Supplementary Note: Stepwise mutation of a nanobody directed at an alphaproteobacterial aryl-sulfate sulfotransferase

The target was an aryl-sulfate sulfotransferase from Alphaproteobacteria, of which the sequence shown may be a single domain: METAALAPVLDRRPIKRSVTIAGHATSISLEPMFWQGLQALAQEQGRSLASLVAAIDRIRGDNGLPSAIRQVLYARASERSEKRFSALSPIEPGSPPDH

The binder was a nanobody, numbered sequentially like the target, and its starting sequence was: QVQLVESGGGLVQAGGSLRLSCAASGIGGIFLGAGWYRQAPGKERELVAGINSSGDSTYYADSVKGRFTISRDNAKNTVYLQMNSLKPEDTAVYYCAARWILRGLRTYWGQGTQVTVSS

Here is the predicted structure of the unmutated complex.
Amino acid sequence: METAALAPVLDRRPIKRSVTIAGHATSISLEPMFWQGLQALAQEQGRSLASLVAAIDRIRGDNGLPSAIRQVLYARASERSEKRFSALSPIEPGSPPDH
Amino acid sequence: QVQLVESGGGLVQAGGSLRLSCAASGIGGIFLGAGWYRQAPGKERELVAGINSSGDSTYYADSVKGRFTISRDNAKNTVYLQMNSLKPEDTAVYYCAARWILRGLRTYWGQGTQVTVSS
């Protein structure tokens, strides 16, 4: 892996955009790769970008909204591998079935 | 709160087909992917097939490749397992599992549906 392959990612500064959540404009700053990931995830799920961000906002708990978005996108990236469901081992908490 | 309900199991003769459905309700989180597991009596549960949220990556156990197809209908929040050319060794309880983000990353499981393939 060449250092030049990473340079475009690391040289991309956060972009502030306004997203309407529950009728209110909310300003969010994210690096372009995360804006692209949000758009892709929204398209995958047949929903608007605003609807997706609102869903993340409702479930973020104590995380700031940009942090929650990045965590969701990281979880998505982790689940796209061919072996993602072999990683659904029974050690997942609160998820029966037993045996 | 996500709930998964399986349907479509039953008794079928060898060589036959069944289509299992796994419908998700309680939409509030972010769907990441789903899979089908099966467990025969006295055996460990095994992953049969899986699909990611975009549908562009799928997994199949070697024992079912070419015979089973996993798919998803995003509009209905439903995951399907088409099972063709069924064999007696496919007899098991089939469980749907899905990963969602709801105040953390969670795995949800259905109640299971029995598939019995008679020779």

All structures and binding outcomes described here were computed by models; none was measured in an experiment.

The first design combined Ser54→Gly, in the second CDR loop of the binder, with Leu102→Val, in the third. Modelled in complex with the target, this variant was seemingly a stronger binder than the starting sequence, and it became the parent sequence. The starting nanobody had not been placed on the target with any confidence, so there were no earlier contacts for comparison. In the new model, binder Gly54 lay close to target Glu44 and Arg80, and binder Val102 lay near target Ile59, all through light contacts. These contacts were too slight to explain the gain, and the two mutations were not tested apart.

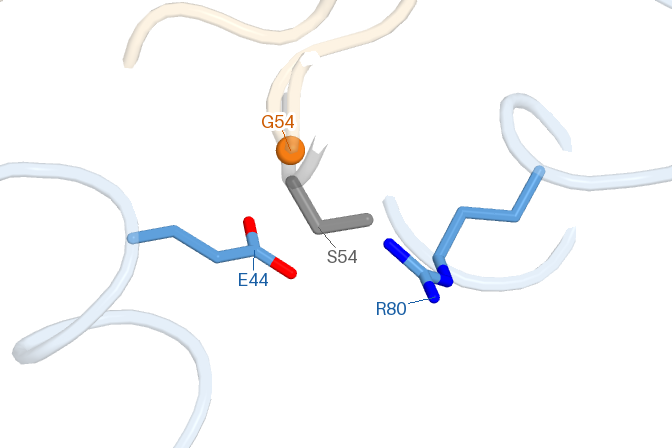
Close-up of Ser54→Gly near target residues Glu44 and Arg80, with the old side chain in gray, the new one in orange and the target's residues in blue. Throughout, dashed lines are the polar contacts of just the one model drawn; the text goes by what most predictions agree on, which may be fewer bonds.

The next design carried Arg99→Lys, in the third CDR loop. With this mutation, the binder's affinity for the target was predicted to rise, and the variant became the parent sequence. Arg99 had formed a salt bridge with target Glu79 and had packed against Glu79 and Leu88. Lys99 kept the salt bridge, exchanged the Leu88 contact for packing on Phe85 and Ala87, and added a side-chain hydrogen bond to the backbone of target Ser86. Since both residues are positively charged, the gain probably came from the new surroundings of the side chain rather than from the charge itself.

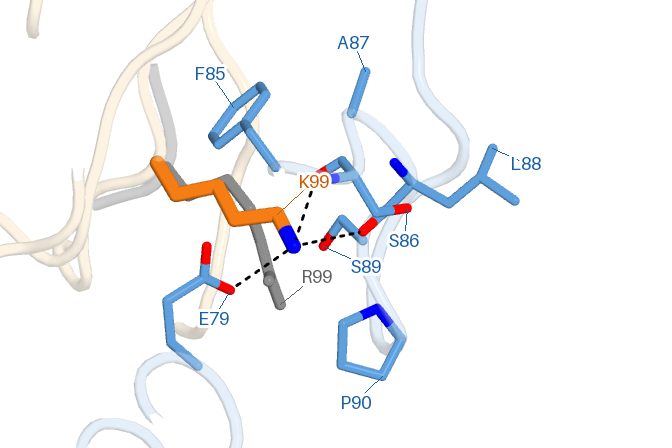
Close-up of Arg99→Lys with target residues including Glu79, Phe85, Ser86, Ala87 and Leu88.

Ile30→Val + Gly33→Val followed, both in the first CDR loop. Versus the parent sequence, this design was predicted to bind far worse, and the parent was retained. Binder Ile30 had packed on target Ile56 and Val72, a nonpolar patch, while Gly33 had made a light contact with target Phe85. With both mutations present, the model no longer settled on a reliable placement, so no new contacts could be read. Val is smaller than Ile but larger than Gly, and either change in size may have contributed; the pair does not show which mattered.

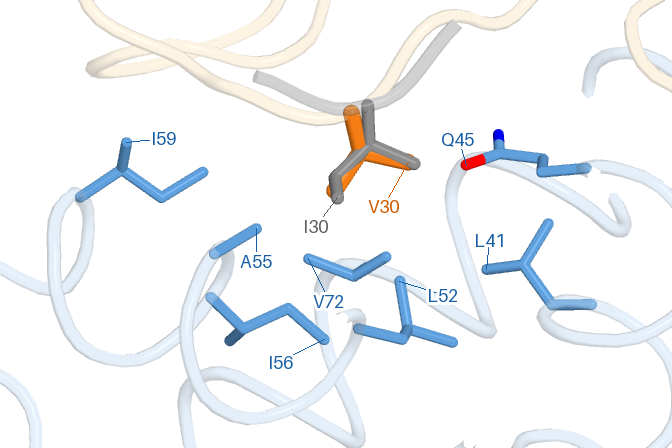
Close-up of Ile30→Val with target residues including Leu52, Ile56, Ile59 and Val72.

The design with Leu32→Phe + Lys99→Arg altered the first and third CDR loops together. In this model, the mutations appeared to leave the binder much worse at binding the target, and the parent sequence stood. Leu32 had packed on target Ala75, Arg76 and Glu79. Lys99 had held its salt bridge with Glu79 and its hydrogen bond to the backbone of Ser86. A confident arrangement was lost altogether. Arg99 had been compatible with a defined complex in an earlier parent, which makes the bulkier, aromatic Phe32 a plausible contributor, though the two mutations were never separated.

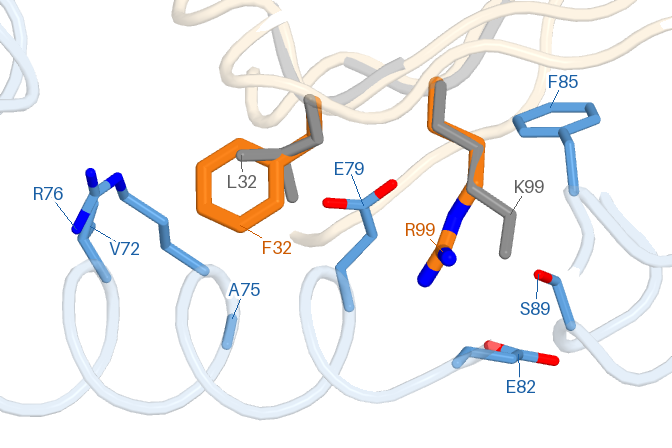
Close-up of Leu32→Phe and Lys99→Arg with target residues including Ala75, Arg76, Glu79 and Phe85.

Ile30→Leu + Ala34→Ile was then examined, again within the first CDR loop. The predicted result was a severe loss of binding, and the parent sequence was unchanged. In the parent, Ile30 packed on target Ile56 and Val72, and Ala34 touched target Phe85 only lightly. Neither contact could be traced in the variant, whose position on the target was uncertain. Leu is as nonpolar as Ile but differently branched, so side-chain shape at position 30 may matter as well as polarity; the added bulk at position 34 is an equally possible cause.

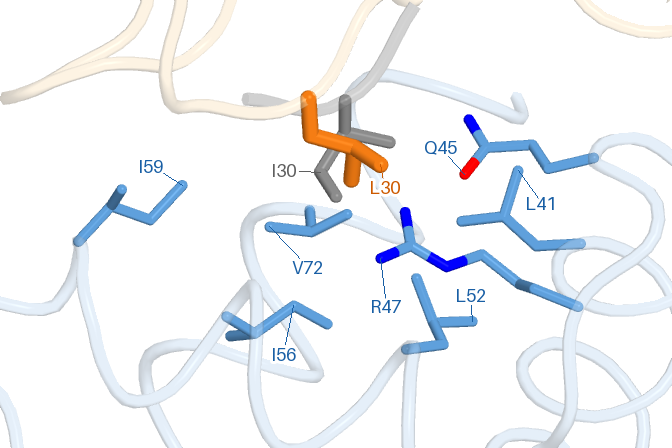
Close-up of Ile30→Leu with target residues including Leu41, Leu52, Ile56 and Val72.

The following design joined three mutations, Ile30→Asn + Tyr59→Ile + Leu105→Val, one in each CDR loop. Modelled with the target, it was seemingly a far weaker binder, and the parent sequence was kept. Ile30 had packed on target Ile56 and Val72, Tyr59 on target Arg84, and Leu105 had lain lightly against target Ile91. None of these contacts survived in a dependable model. A polar Asn is poorly suited to the nonpolar surface beneath position 30, which offers one likely reason, but the effects of the three mutations cannot be divided.

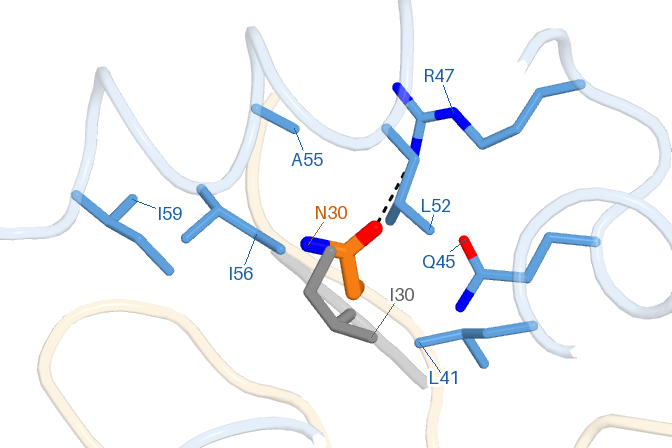
Close-up of Ile30→Asn with target residues including Leu41, Leu52, Ala55 and Ile56.

Tyr59→Asp + Gly104→Asp placed a new acidic residue in each of the second and third CDR loops. The binder's affinity for the target was expected to rise with these changes, and the design became the parent sequence. Tyr59 had packed on target Arg84; Asp59 still packed there and also formed a salt bridge with it. Position 104 had no lasting contact with the target before or after mutation. The opposite charges of Asp59 and Arg84 provide a reasonable explanation for the gain, although a contribution from Asp104 was not excluded.

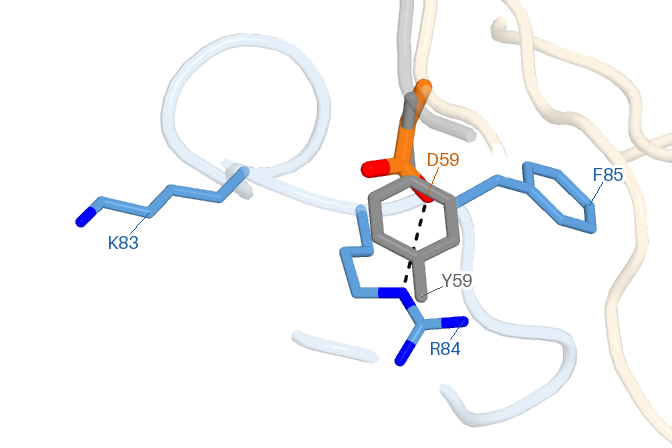
Close-up of Tyr59→Asp with target residues Lys83, Arg84 and Phe85.

The design bearing Gly28→Glu + Leu32→Thr returned to the first CDR loop. Versus the parent sequence, it was predicted to bind worse, and it was not carried forward. Gly28 had lain lightly against target Ala55 and Ile59, whereas Glu28 formed a salt bridge with target Arg58. Leu32 had packed on Ala75, Arg76 and Glu79; Thr32 kept only the contact with Glu79. Elsewhere, binder Ile30 gained packing on target Leu41, while Lys99 lost its packing on Glu79. The smaller, more polar Thr probably filled its site less well, and the new salt bridge did not offset the overall decline.

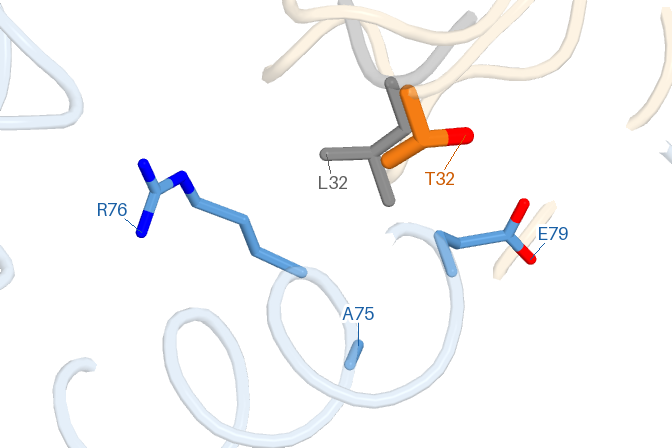
Close-up of Leu32→Thr with target residues Ala75, Arg76 and Glu79.

Phe31→Tyr + Ser57→Ile + Asp59→Tyr came next, spanning the first and second CDR loops. In this model, the combination appeared to leave the binder worse at binding the target, so the parent sequence remained in place. The backbone of residue 31 kept its hydrogen bond to target Gln45. Ile57, at a position that had lacked a steady contact, now lightly touched target Arg80. Tyr59 lost the salt bridge with Arg84 and retained only slight contacts with Arg84 and Phe85. The binder also shifted on the target: Ile30 gained packing on Ala55, and binder Thr107 lost its packing on Ala87. Loss of the charge pairing at position 59 is the clearest candidate for the decline, but this design did not isolate it.

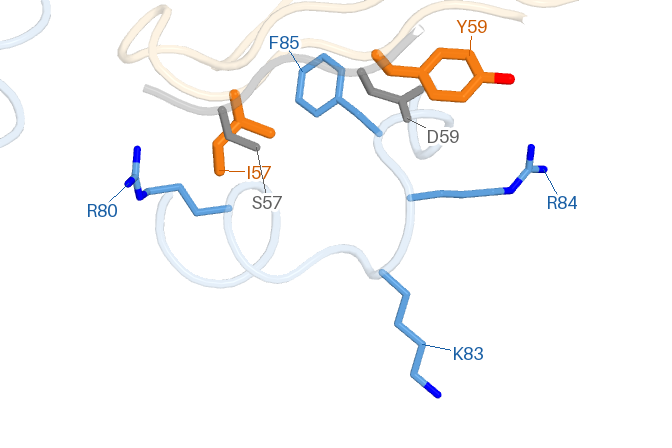
Close-up of Ser57→Ile and Asp59→Tyr with target residues Arg80, Lys83, Arg84 and Phe85.

In the design with Gly50→Ala + Val102→Ala, one residue changed in each of the second and third CDR loops. The predicted result was a marked loss of binding, and the parent sequence was retained. Gly50 had touched target Phe85 lightly, and Ala50 packed on it more fully. Residue 102 stayed near target Ile59 in both forms. At the same time, the framework residue Leu47 of the binder lost its packing on Phe85. The extra bulk at position 50 may have disturbed that neighboring contact, though the smaller side chain at position 102 could also have played a part.

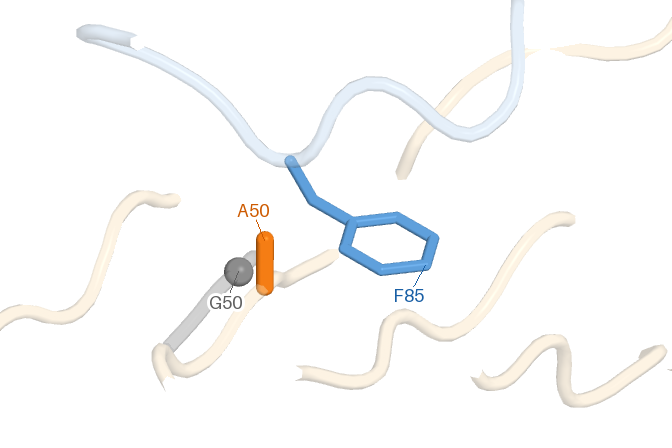
Close-up of Gly50→Ala beside target residue Phe85.

Asp56→Pro + Leu105→Met again paired the second and third CDR loops. The modelled complex was seemingly a weaker one, and the parent sequence did not change. Asp56 had formed a salt bridge with target Arg80, while Pro56 made no steady contact. Leu105 had lain lightly against target Glu79, Ser89, Pro90 and Ile91; Met105 packed on Glu79 but gave up the other three. Pro cannot replace the negative charge of Asp, so the lost pairing with Arg80 probably contributed, with the share due to Met105 unresolved.

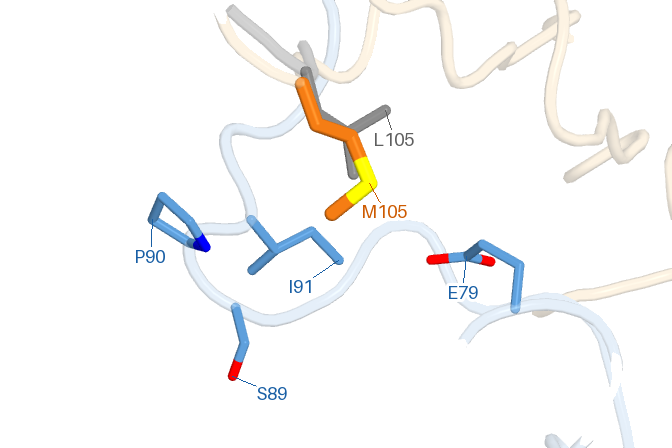
Close-up of Leu105→Met with target residues Glu79, Ser89, Pro90 and Ile91.

Asn52→Ser was a single mutation in the second CDR loop. Its predicted effect was a fall in affinity for the target, and the parent sequence was kept. Asn52 had made a light contact with target Arg80, and Ser52 made no lasting contact at all. The shorter Ser side chain probably did not reach Arg80. Because nothing else was mutated, the decline can be assigned to this position, even though the contact that disappeared was small.

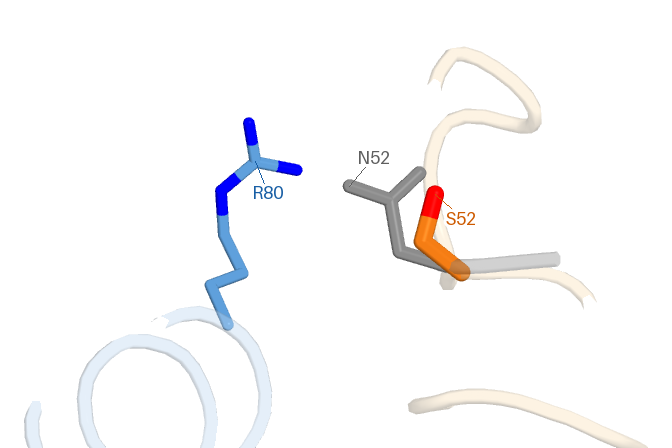
Close-up of Asn52→Ser beside target residue Arg80.

Ser53→Lys, also a single mutation in the second CDR loop, was predicted to bind far worse than the parent sequence and was set aside. Ser53 had formed a hydrogen bond with target Glu44. Lys53 lost that bond and packed instead on target Arg80. Both Lys and Arg are positively charged, so the new neighbor was probably an unfavorable one.

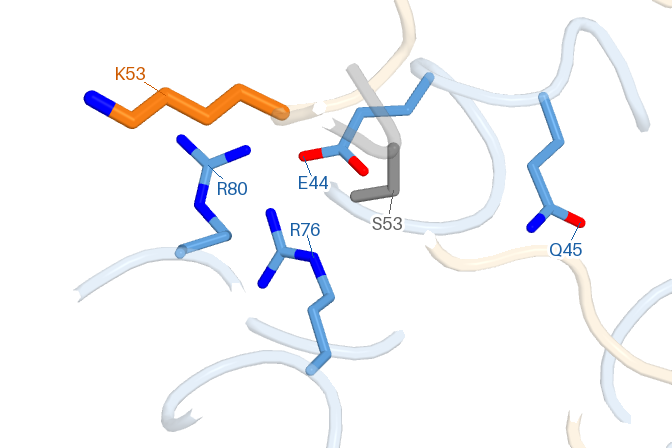
Close-up of Ser53→Lys with target residues Glu44, Gln45, Arg76 and Arg80.

The design with Ala34→Tyr tested one residue of the first CDR loop alone. In this model, the mutation appeared to leave the binder much worse at binding the target, and the parent sequence stood. Position 34 touched target Phe85 lightly in both forms, but the binder as a whole moved. Binder Tyr37 lost its hydrogen bond to the backbone of target Ala87, Ala97 lost its packing on Phe85, and Lys99 lost its hydrogen bond to the backbone of Ser86. The much larger Tyr side chain probably could not be accommodated without this shift.

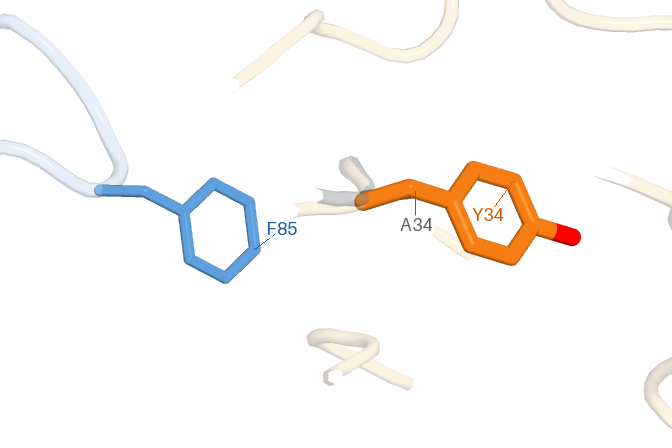
Close-up of Ala34→Tyr beside target residue Phe85.

Phe31→Tyr + Ile51→Arg + Ser57→Ile changed one residue in the first CDR loop and two in the second. The predicted result was an improvement in binding, and this design became the parent sequence. The backbone hydrogen bond from residue 31 to target Gln45 was preserved, and residue 51 touched Phe85 lightly before and after. Ile57 packed on target Arg80, where Ser57 had made no steady contact. Binder Ile30 also gained packing on Ala55, and Ser53 gained a hydrogen bond to Gln45. One less favorable feature appeared, as Asp56 came close to target Glu44, which carries the same charge. The added contacts fit the gain, but the three mutations cannot be ranked. Phe31→Tyr and Ser57→Ile had occurred earlier in a weaker design that lacked Asp59.

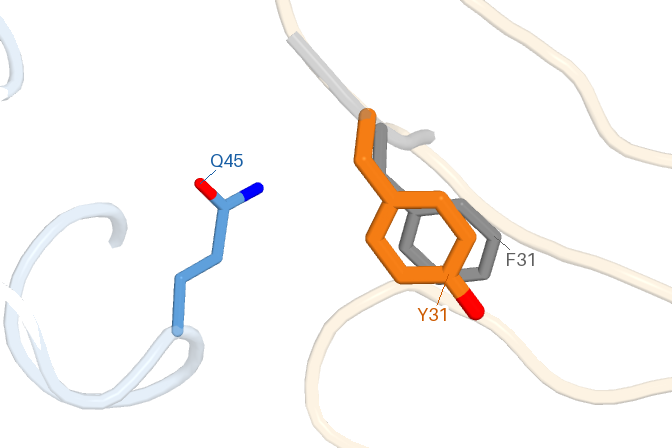
Close-up of Phe31→Tyr beside target residue Gln45.

Tyr31→Phe + Ser53→Arg was applied to this new parent. The variant was seemingly a far weaker binder, and the parent sequence was retained. Tyr31 had made its backbone hydrogen bond to target Gln45, and Ser53 had hydrogen-bonded with Glu44 and Gln45 while packing on Glu44. No trustworthy placement was obtained for the variant. Phe31 had been present in earlier parents with defined complexes, so suspicion falls on the large, positively charged Arg53, which may sit poorly near target Arg80. The pair was not separated, however.

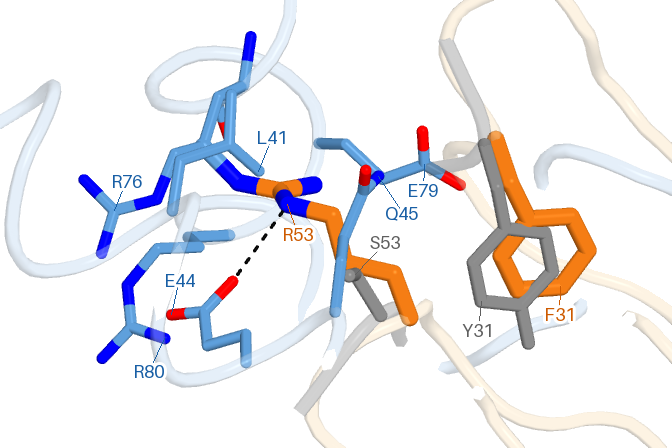
Close-up of Tyr31→Phe and Ser53→Arg with target residues including Glu44, Gln45, Arg76 and Arg80.

The best design overall was therefore the one that introduced Phe31→Tyr + Ile51→Arg + Ser57→Ile on top of the earlier accepted mutations. It was predicted to bind far better than the starting nanobody, with a confidently modelled interface. Its sequence was: QVQLVESGGGLVQAGGSLRLSCAASGIGGIYLGAGWYRQAPGKERELVAGRNSGGDITDYADSVKGRFTISRDNAKNTVYLQMNSLKPEDTAVYYCAAKWIVRDLRTYWGQGTQVTVSS

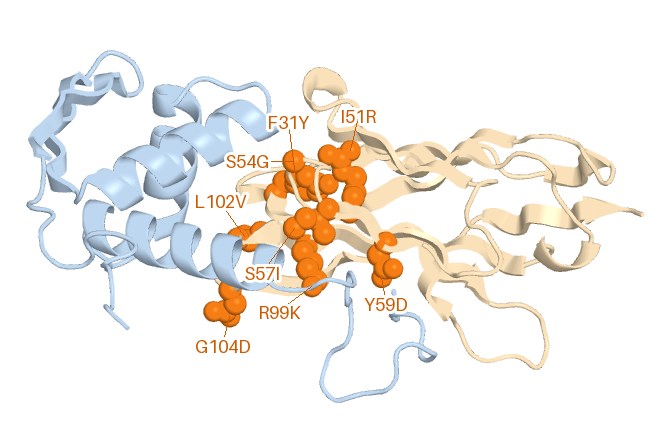
The whole final complex, with the target in pale blue, the binder in pale orange and the side chains that differ from the starting sequence shown as orange spheres.

Taken together, the predictions favored a binder that matches three features of this target. The first is the nonpolar helical surface formed by target Leu52, Ala55, Ile56 and Val72. Binder Ile30 packed there, and designs replacing it with Val, Leu or Asn were all predicted to be far worse, although always alongside other mutations. Leu32 covered the neighboring Ala75 and Arg76; designs with Phe or Thr at this position also fared worse, again in combination.

The second feature is the set of charged and polar residues around the helices. The predictions favored acidic side chains at binder positions 56 and 59, facing target Arg80 and Arg84, and a positive one at position 99, facing Glu79. Lys was preferred to Arg at position 99 when tested alone. Small, polar Ser53 suited Glu44 and Gln45, whereas Lys there was clearly unfavorable and Arg appeared so within a pair. Asn52 was preferred to Ser, and Ile57 offered useful packing on Arg80 in the best design.

The third feature is the loop running from target Phe85 to Ala87. Binder Tyr37, Leu47, Ala97, Lys99, Thr107 and Trp109 met it through packing, with Tyr37 and Lys99 adding hydrogen bonds to its backbone. The small residues facing Phe85 are best left small: Tyr at position 34 was predicted to be strongly harmful by itself, and added bulk at positions 33 and 50 appeared only in designs that were much weaker. For this target, the predictions therefore advise against enlarging those close-packed positions, placing positive charge at position 53, or giving up the acidic partners of Arg80 and Arg84.